Scientist: The target is a helix-turn-helix protein from Cyanobacteriota, possibly a single domain of it: MGRAGKALKQVLENYDISQNKLAVALGVRRSVVYRWYHELTDPTAETVAEIATALKSINPEAAAEFIRLYVGDFL

The starting binder is a nanobody: EVQLVESGGGLVQPGGSLTLSCAASGFILSDYFNAWYRQAPGKKRELVAYIFQFGFKGYMKSVKGRFTISRDNAKNSVYLQMNSLRAEDTAVYYCAAANISIREGYWGQGTLVTVSS

Predicted structure:
């Protein structure tokens, strides 16, 4: 499935961030986050930046880890 | 030929400042996620700062408020302004660029920063 969705799932689980909390921070419906979390769709690169911003507002260490996981295999 | 070339490293006293530059050739840097990494002796390479294609940027907790990443698209370059330097900032600093959608990633050769009295 998608790399951004896998990174997101791991970060939400490891940092105890609910899907709803992320959805509120992003200004999207919870179903959008649900689809990413369950790897039914994958966030675009533009959306990855928005997710990182939302995570930063919740827990900056979670945002940093999300970016690290997202880019790690390419770098 | 694709290349990232870092410059601006050197010896500086604690509390000092340096500006690192990373010039890209062979590709348009702003089409890529850009980042600075560093590797201290005996340590793993670690992400320091990043800037996305659309300008969103972020920093490691240990450098936030001291370091600033920026990009100059006209010069096809990314910069790291390092202020209030500390001994623990001593490392080789690497510029990186990645575009995960097309599975491309590049590293520079690194530039040494030494912070010492």
């Amino acid at each position: 499935m998608g790399r951004a969705g896998k990174a997101l799932k791991q970060v939400l689980e490891n940092y105890d961030i609910s899907q709803n909390k992320l959805a509120v921070a992003l200004g999207v419906r919870r179903s959008v986050v649900y689809r990413w979390y369950h790897e039914l769709t994958d966030p675009t690169a533009e959306t990855v930046a928005e997710i990182a911003t939302a995570l930063k507002s919740i827990n900056p260490e979670a945002a940093a880890e999300f970016i690290r996981l997202y880019v790690g295999d390419f770098l | 030929e694709v290349q990232l070339v870092e410059s601006g490293g050197g010896l500086v006293q604690p509390g000092g400042s340096l500006t690192l530059s990373c010039a890209a050739s062979g590709f348009i840097l702003s089409d890529y996620f850009n980042a600075w990494y560093r590797q201290a002796p005996g340590k793993k390479r670690e992400l320091v700062a990043y800037i996305f294609q659309f300008g969103f940027k972020g920093y490691m907790k240990s450098v936030k408020g001291r370091f600033t990443i920026s990009r100059d698209n006209a010069k096809n370059s990314v910069y790291l302004q390092m202020n209030s330097l500390r001994a623990e900032d001593t490392a080789v600093y690497y510029c990186a660029a990645a575009n995960i959608s097309i599975r491309e990633g590049y590293w520079g050769q690194g530039t040494l920063v030494t912070v010492s009295s």

How does it sit on the target?

Colleague: It has no reliable predicted pose. All structures and outcomes here come from computation, not measurement. Numbering runs sequentially along each chain, without an antibody scheme.

Scientist: What does I100Y do in the binder's CDR3 loop?

Colleague: I100 has no assignable contacts, and computed binding stays about level. The pose remains unresolved, so the parent sequence, our best so far, stands.

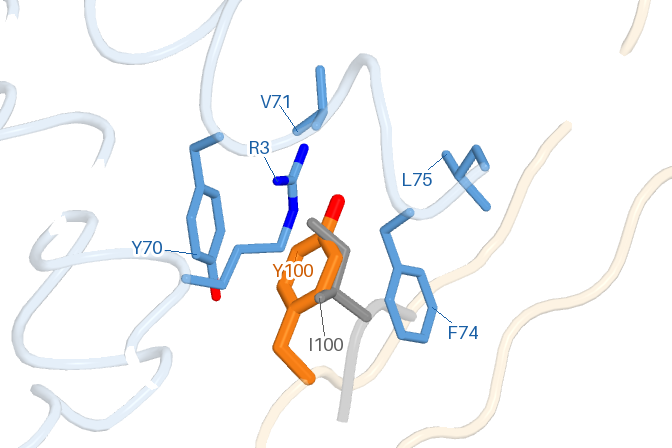
I100Y near target Y70, V71 and F74, with the old side chain gray, the new one orange and target residues blue. Only one of the repeated predictions is pictured each time, with dashes for its possible hydrogen bonds; the text follows the consensus of the predictions, so the two can differ.

Scientist: And G58L, in CDR2?

Colleague: The glycine's partners are unknown too. The calculation is essentially indifferent, and adding leucine does not settle the pose.

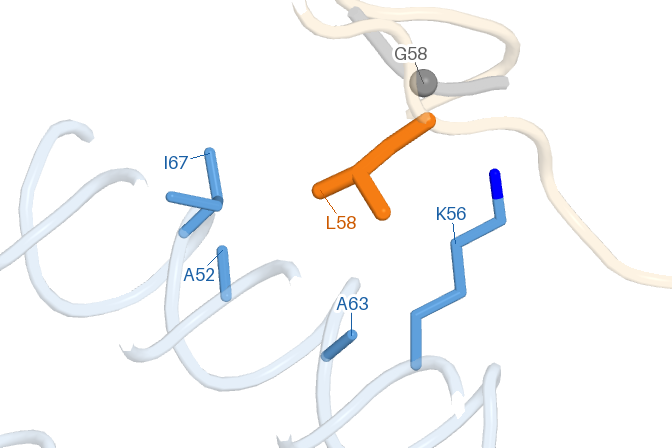
G58L near target A52, K56, A63 and I67.

Scientist: What about E104A/Y106R, in CDR3?

Colleague: Neither original residue can be placed, and predicted binding hardly moves. The more positive loop still finds no definite site.

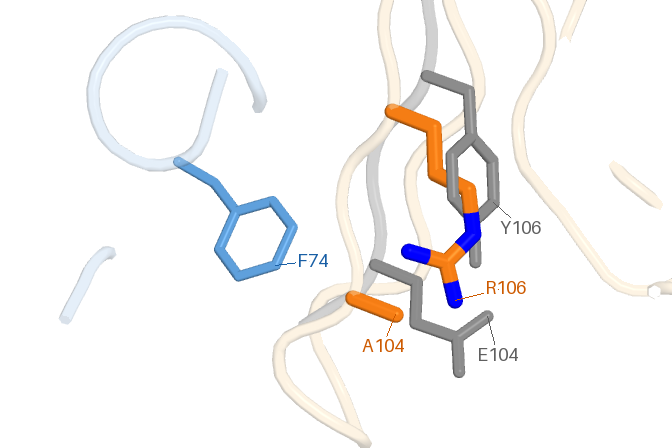
E104A/Y106R near target F74.

Scientist: And F33S/A98I, across CDR1 and CDR3?

Colleague: Their original contacts are uncertain. This variant is a poorer predicted binder, also without a dependable pose, so neither mutation can be singled out.

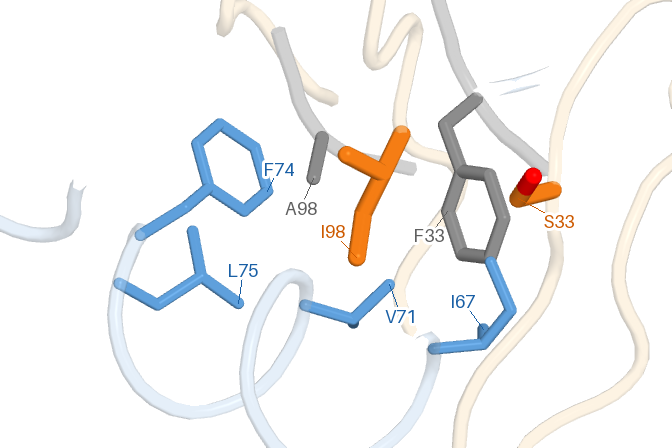
F33S/A98I near target I67, V71, F74 and L75.

Scientist: How does F54L/Y106L fare?

Colleague: It replaces aromatics with unknown partners in CDR2 and CDR3. Computed binding is about the same, and placement stays uncertain.

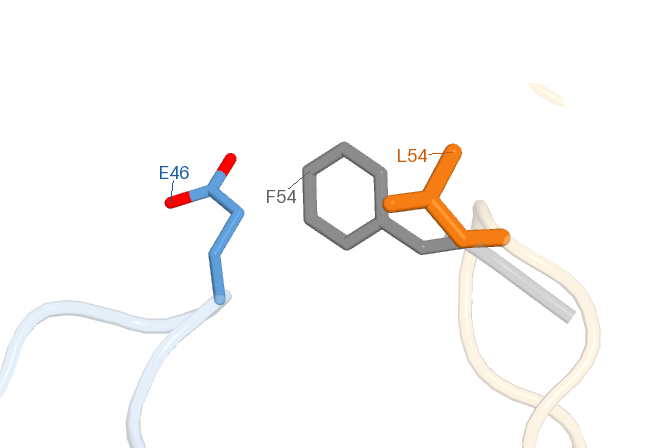
F54L near target E46.

Scientist: What about F56A/K57D, in CDR2?

Colleague: Again, no starting contacts can be assigned. The pair is favored by the calculation and becomes the parent sequence. The binder now has a defined pose against the target's C-terminal helices. Its D57 makes a backbone hydrogen bond to target K56, while A56 has no consistent partner. Removing a bulky ring or reversing a positive charge near that lysine could help, but their effects are not separated.

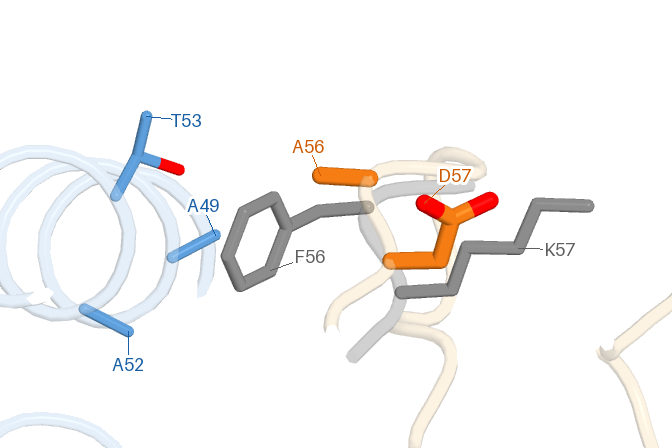
F56A/K57D near target A49, A52 and T53.

Scientist: And F52M/R103V?

Colleague: F52 in CDR2 rests against target V48, A49, A52 and I67, and R103 in CDR3 against target F74. Computed binding goes down, and the pose becomes uncertain. Losing either the ring's broad surface or arginine's reach could be responsible.

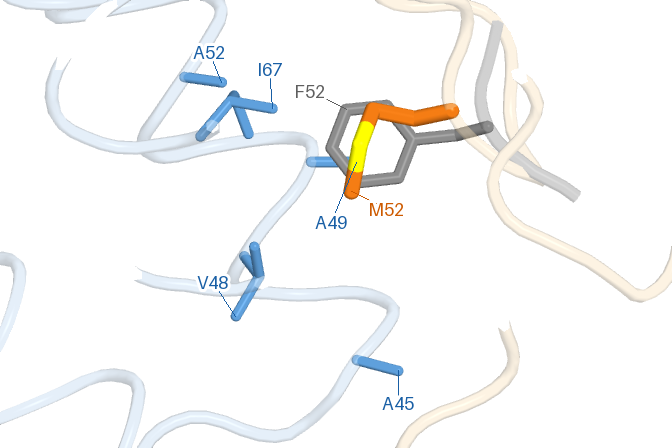
F52M near target V48, A49, A52 and I67.

Scientist: What does Y50F do?

Colleague: Y50, in CDR2, lies against target I67. The mutation is computed to be unfavorable and leaves no reliable pose. Only the hydroxyl is removed, which suggests it matters, though the contacts do not show why.

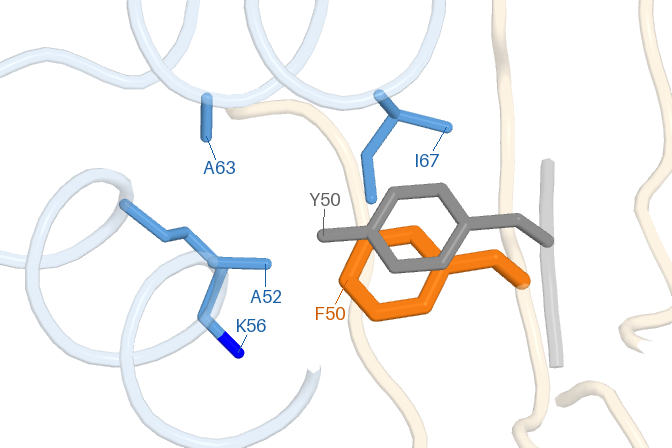
Y50F near target A52, K56, A63 and I67.

Scientist: And I100Y/G105W, in CDR3?

Colleague: I100 nestles against target Y70, V71 and F74, while G105 grazes target F74 and L75. The variant is disfavored by the calculation and cannot be placed with confidence. Larger rings may crowd this patch. I100Y alone changed little, but it had no settled pose to disturb, so we cannot blame just the tryptophan.

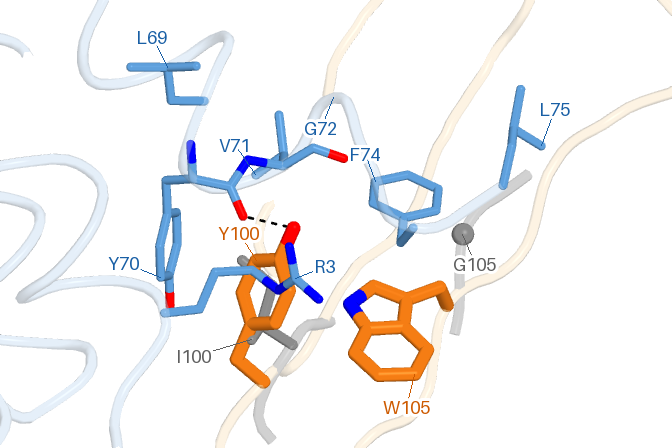
I100Y/G105W near target Y70, V71, F74 and L75.

Scientist: What about F33L, in CDR1?

Colleague: F33 touches target I67 and V71. Predicted binding is about unchanged, so the parent sequence keeps phenylalanine. Leucine retains only the V71 contact, while binder K61 now meets target E61. The full ring seems dispensable.

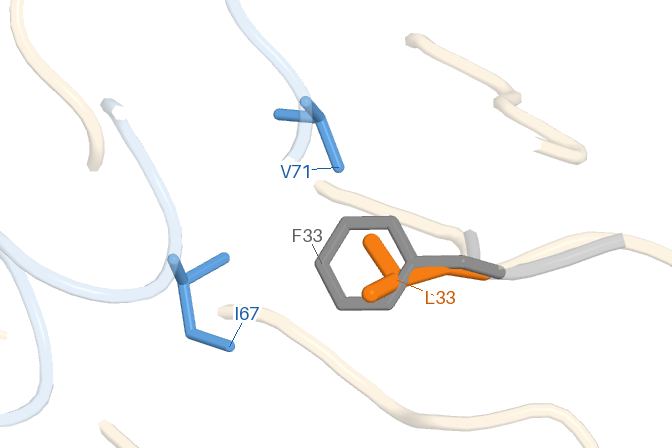
F33L near target I67 and V71.

Scientist: And F54N, in CDR2?

Colleague: F54 leans on target A45 and E46. This variant is a better predicted binder and is carried forward. Asparagine only brushes target A49, so extra packing is not the explanation. A small polar group may suit the neighborhood of acidic E46 better than a hydrophobic one.

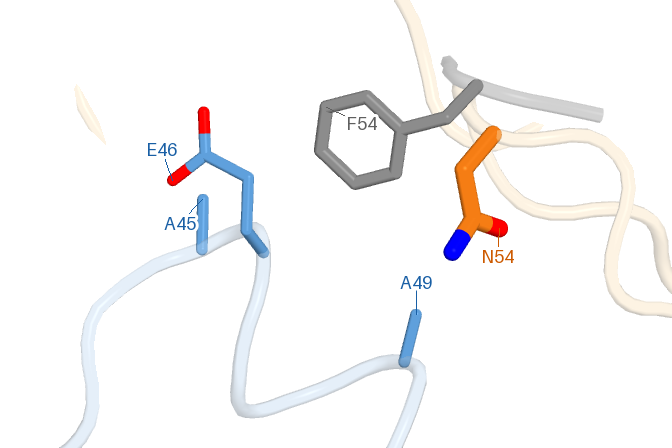
F54N near target A45, E46 and A49.

Scientist: How does G105P fare?

Colleague: G105 lightly touches target F74 and L75. Computed binding goes down sharply, and no clear pose remains. Proline restricts the backbone, and CDR3 may need a shape that glycine adopts more easily.

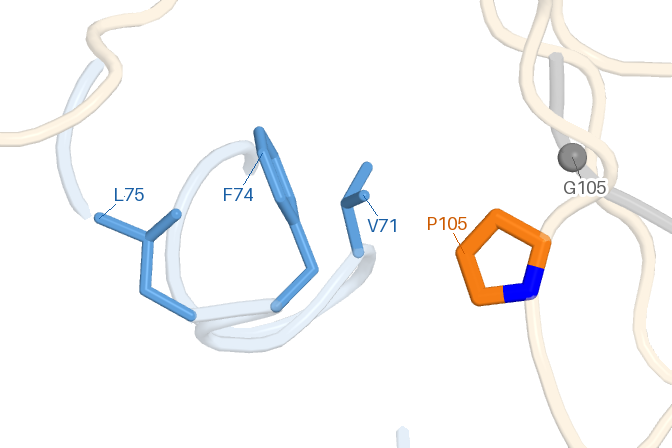
G105P near target V71, F74 and L75.

Scientist: What about L29F, in CDR1?

Colleague: L29 makes no lasting contact with the target. The variant is a far better predicted binder and becomes the parent sequence. F29 has no steady partner either, but contacts change elsewhere. Binder D57 gains a salt bridge to target K56, and binder K61 lies against target E61 and forms a backbone hydrogen bond with it. Binder M60, A98 and I100 lose touch with target A64, L75 and Y70, respectively. The effect is presumably indirect, perhaps through packing within the nanobody that repositions its loops.

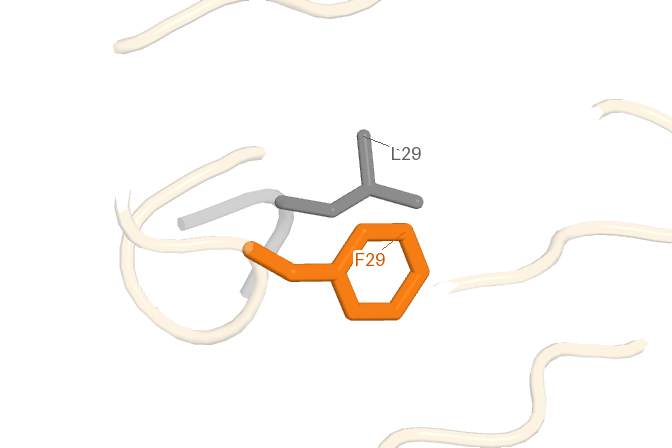
L29F, with no target residue near enough to show.

Scientist: And D57P/G105P?

Colleague: D57 holds target K56 through its salt bridge and backbone hydrogen bond, and G105 skims target F74 and L75. The pair is strongly disfavored by the calculation, with no trustworthy pose. Proline removes the charge at 57, but G105P was already very costly alone, so D57P's share is unknown.

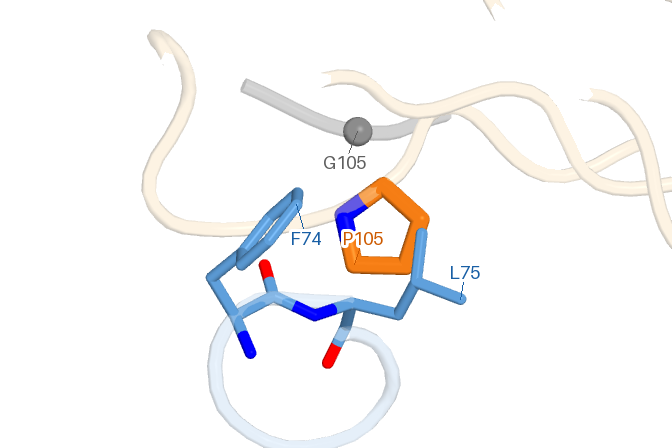
G105P near target F74 and L75, with the variant overlaid on the earlier design's pose.

Scientist: What does G58Y do?

Colleague: G58 only just reaches target K56. The result is a far poorer predicted binder. Yet the tyrosine contacts target A52, K56 and A63 and hydrogen bonds to target T53, including its backbone. Binder Y50 also gains contacts with target A63 and A64. Meanwhile, binder L47 loses target I67, and binder I100 trades target V71 for Y70. Accommodating the ring may disturb more valuable packing, a cost G58L might not reveal without a settled pose. Added contacts alone do not make a design better.

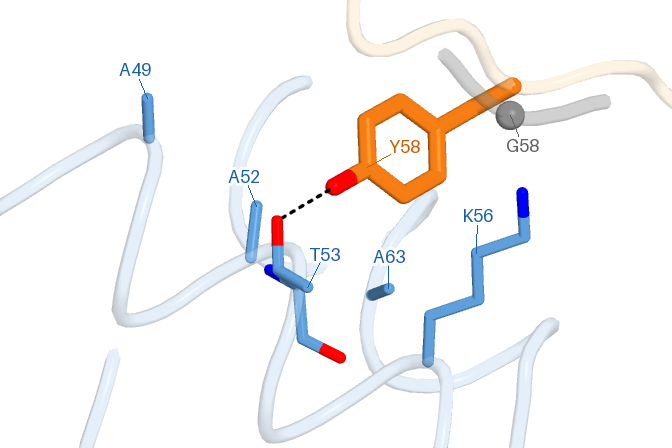
G58Y near target A52, T53, K56 and A63.

Scientist: And I28T, in CDR1?

Colleague: I28 has no regular target partner. The mutation is computed to be roughly neutral and is not kept. Threonine also stays off the interface, which probably explains the tolerance.

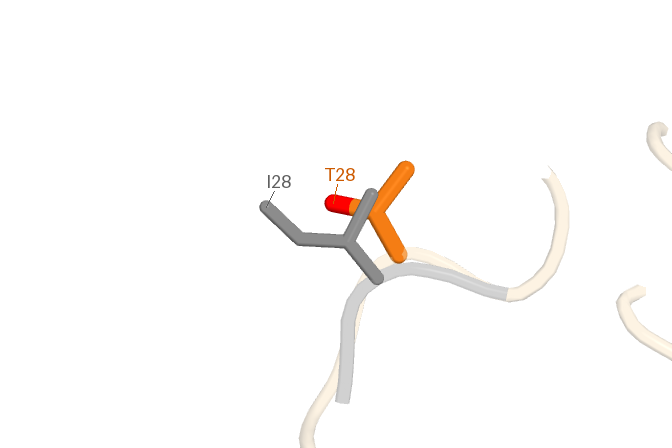
I28T, with no target residue within drawing range.

Scientist: What about Y50M?

Colleague: Y50 still rests on target I67. Computed binding goes down steeply. Methionine touches target I67 and V71, but the pose shifts. Binder F52, A98 and I100 pick up target Y70, L75 and R3, respectively, while binder F33 loses target I67 and binder L47 loses target I67 and R68. Together with Y50F, this suggests that tyrosine helps orient the binder in a way hydrophobicity alone cannot.

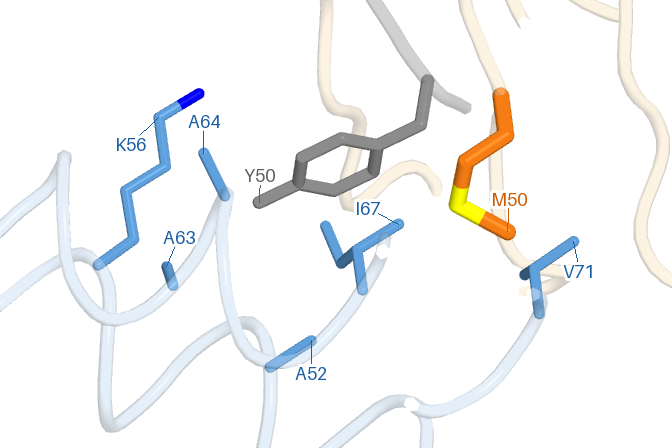
Y50M near target A63, A64, I67 and V71.

Scientist: Which design comes out best overall?

Colleague: The one carrying L29F/F54N/F56A/K57D, a far better predicted binder than the start, with a confidently modelled interface: EVQLVESGGGLVQPGGSLTLSCAASGFIFSDYFNAWYRQAPGKKRELVAYIFQNGADGYMKSVKGRFTISRDNAKNSVYLQMNSLRAEDTAVYYCAAANISIREGYWGQGTLVTVSS

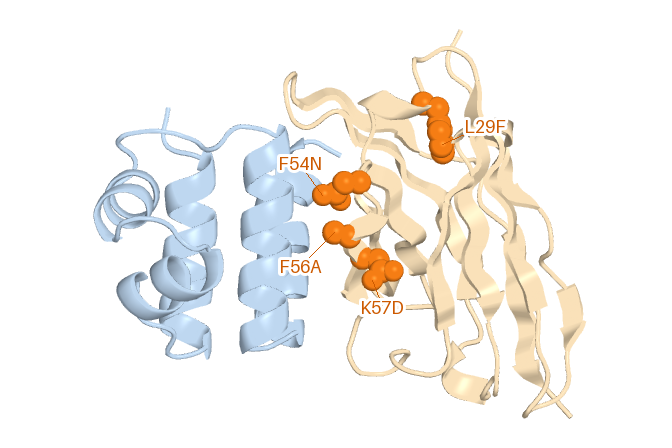
The final complex, with the target pale blue, the binder pale orange and side chains that differ from the start as orange spheres.

Scientist: So what does this target want from a binder?

Colleague: The predictions favor hydrophobic cover for its helices. Binder F52 spans target V48, A49, A52 and I67, with binder F33, L47 and Y50 also gathered on I67. Binder I100 covers target A45, V48 and V71. Binder A98 and R103 meet target F74, while binder Y37, A96 and W107 surround target L75. Polar links add to this, joining binder D57, K61 and R103 to target K56, E61 and D73, respectively. Several of these positions are never varied alone, so their roles rest mainly on the modelled contacts.

On the binder, the calculations favor tyrosine at 50, a small polar residue at 54, alanine and aspartate together at 56 and 57, and phenylalanine at 29, off the interface. Position 33 accepts phenylalanine or leucine. They argue against tyrosine at 58, proline at 105, enlarging 100 and 105 together, and giving up F52 and R103 together.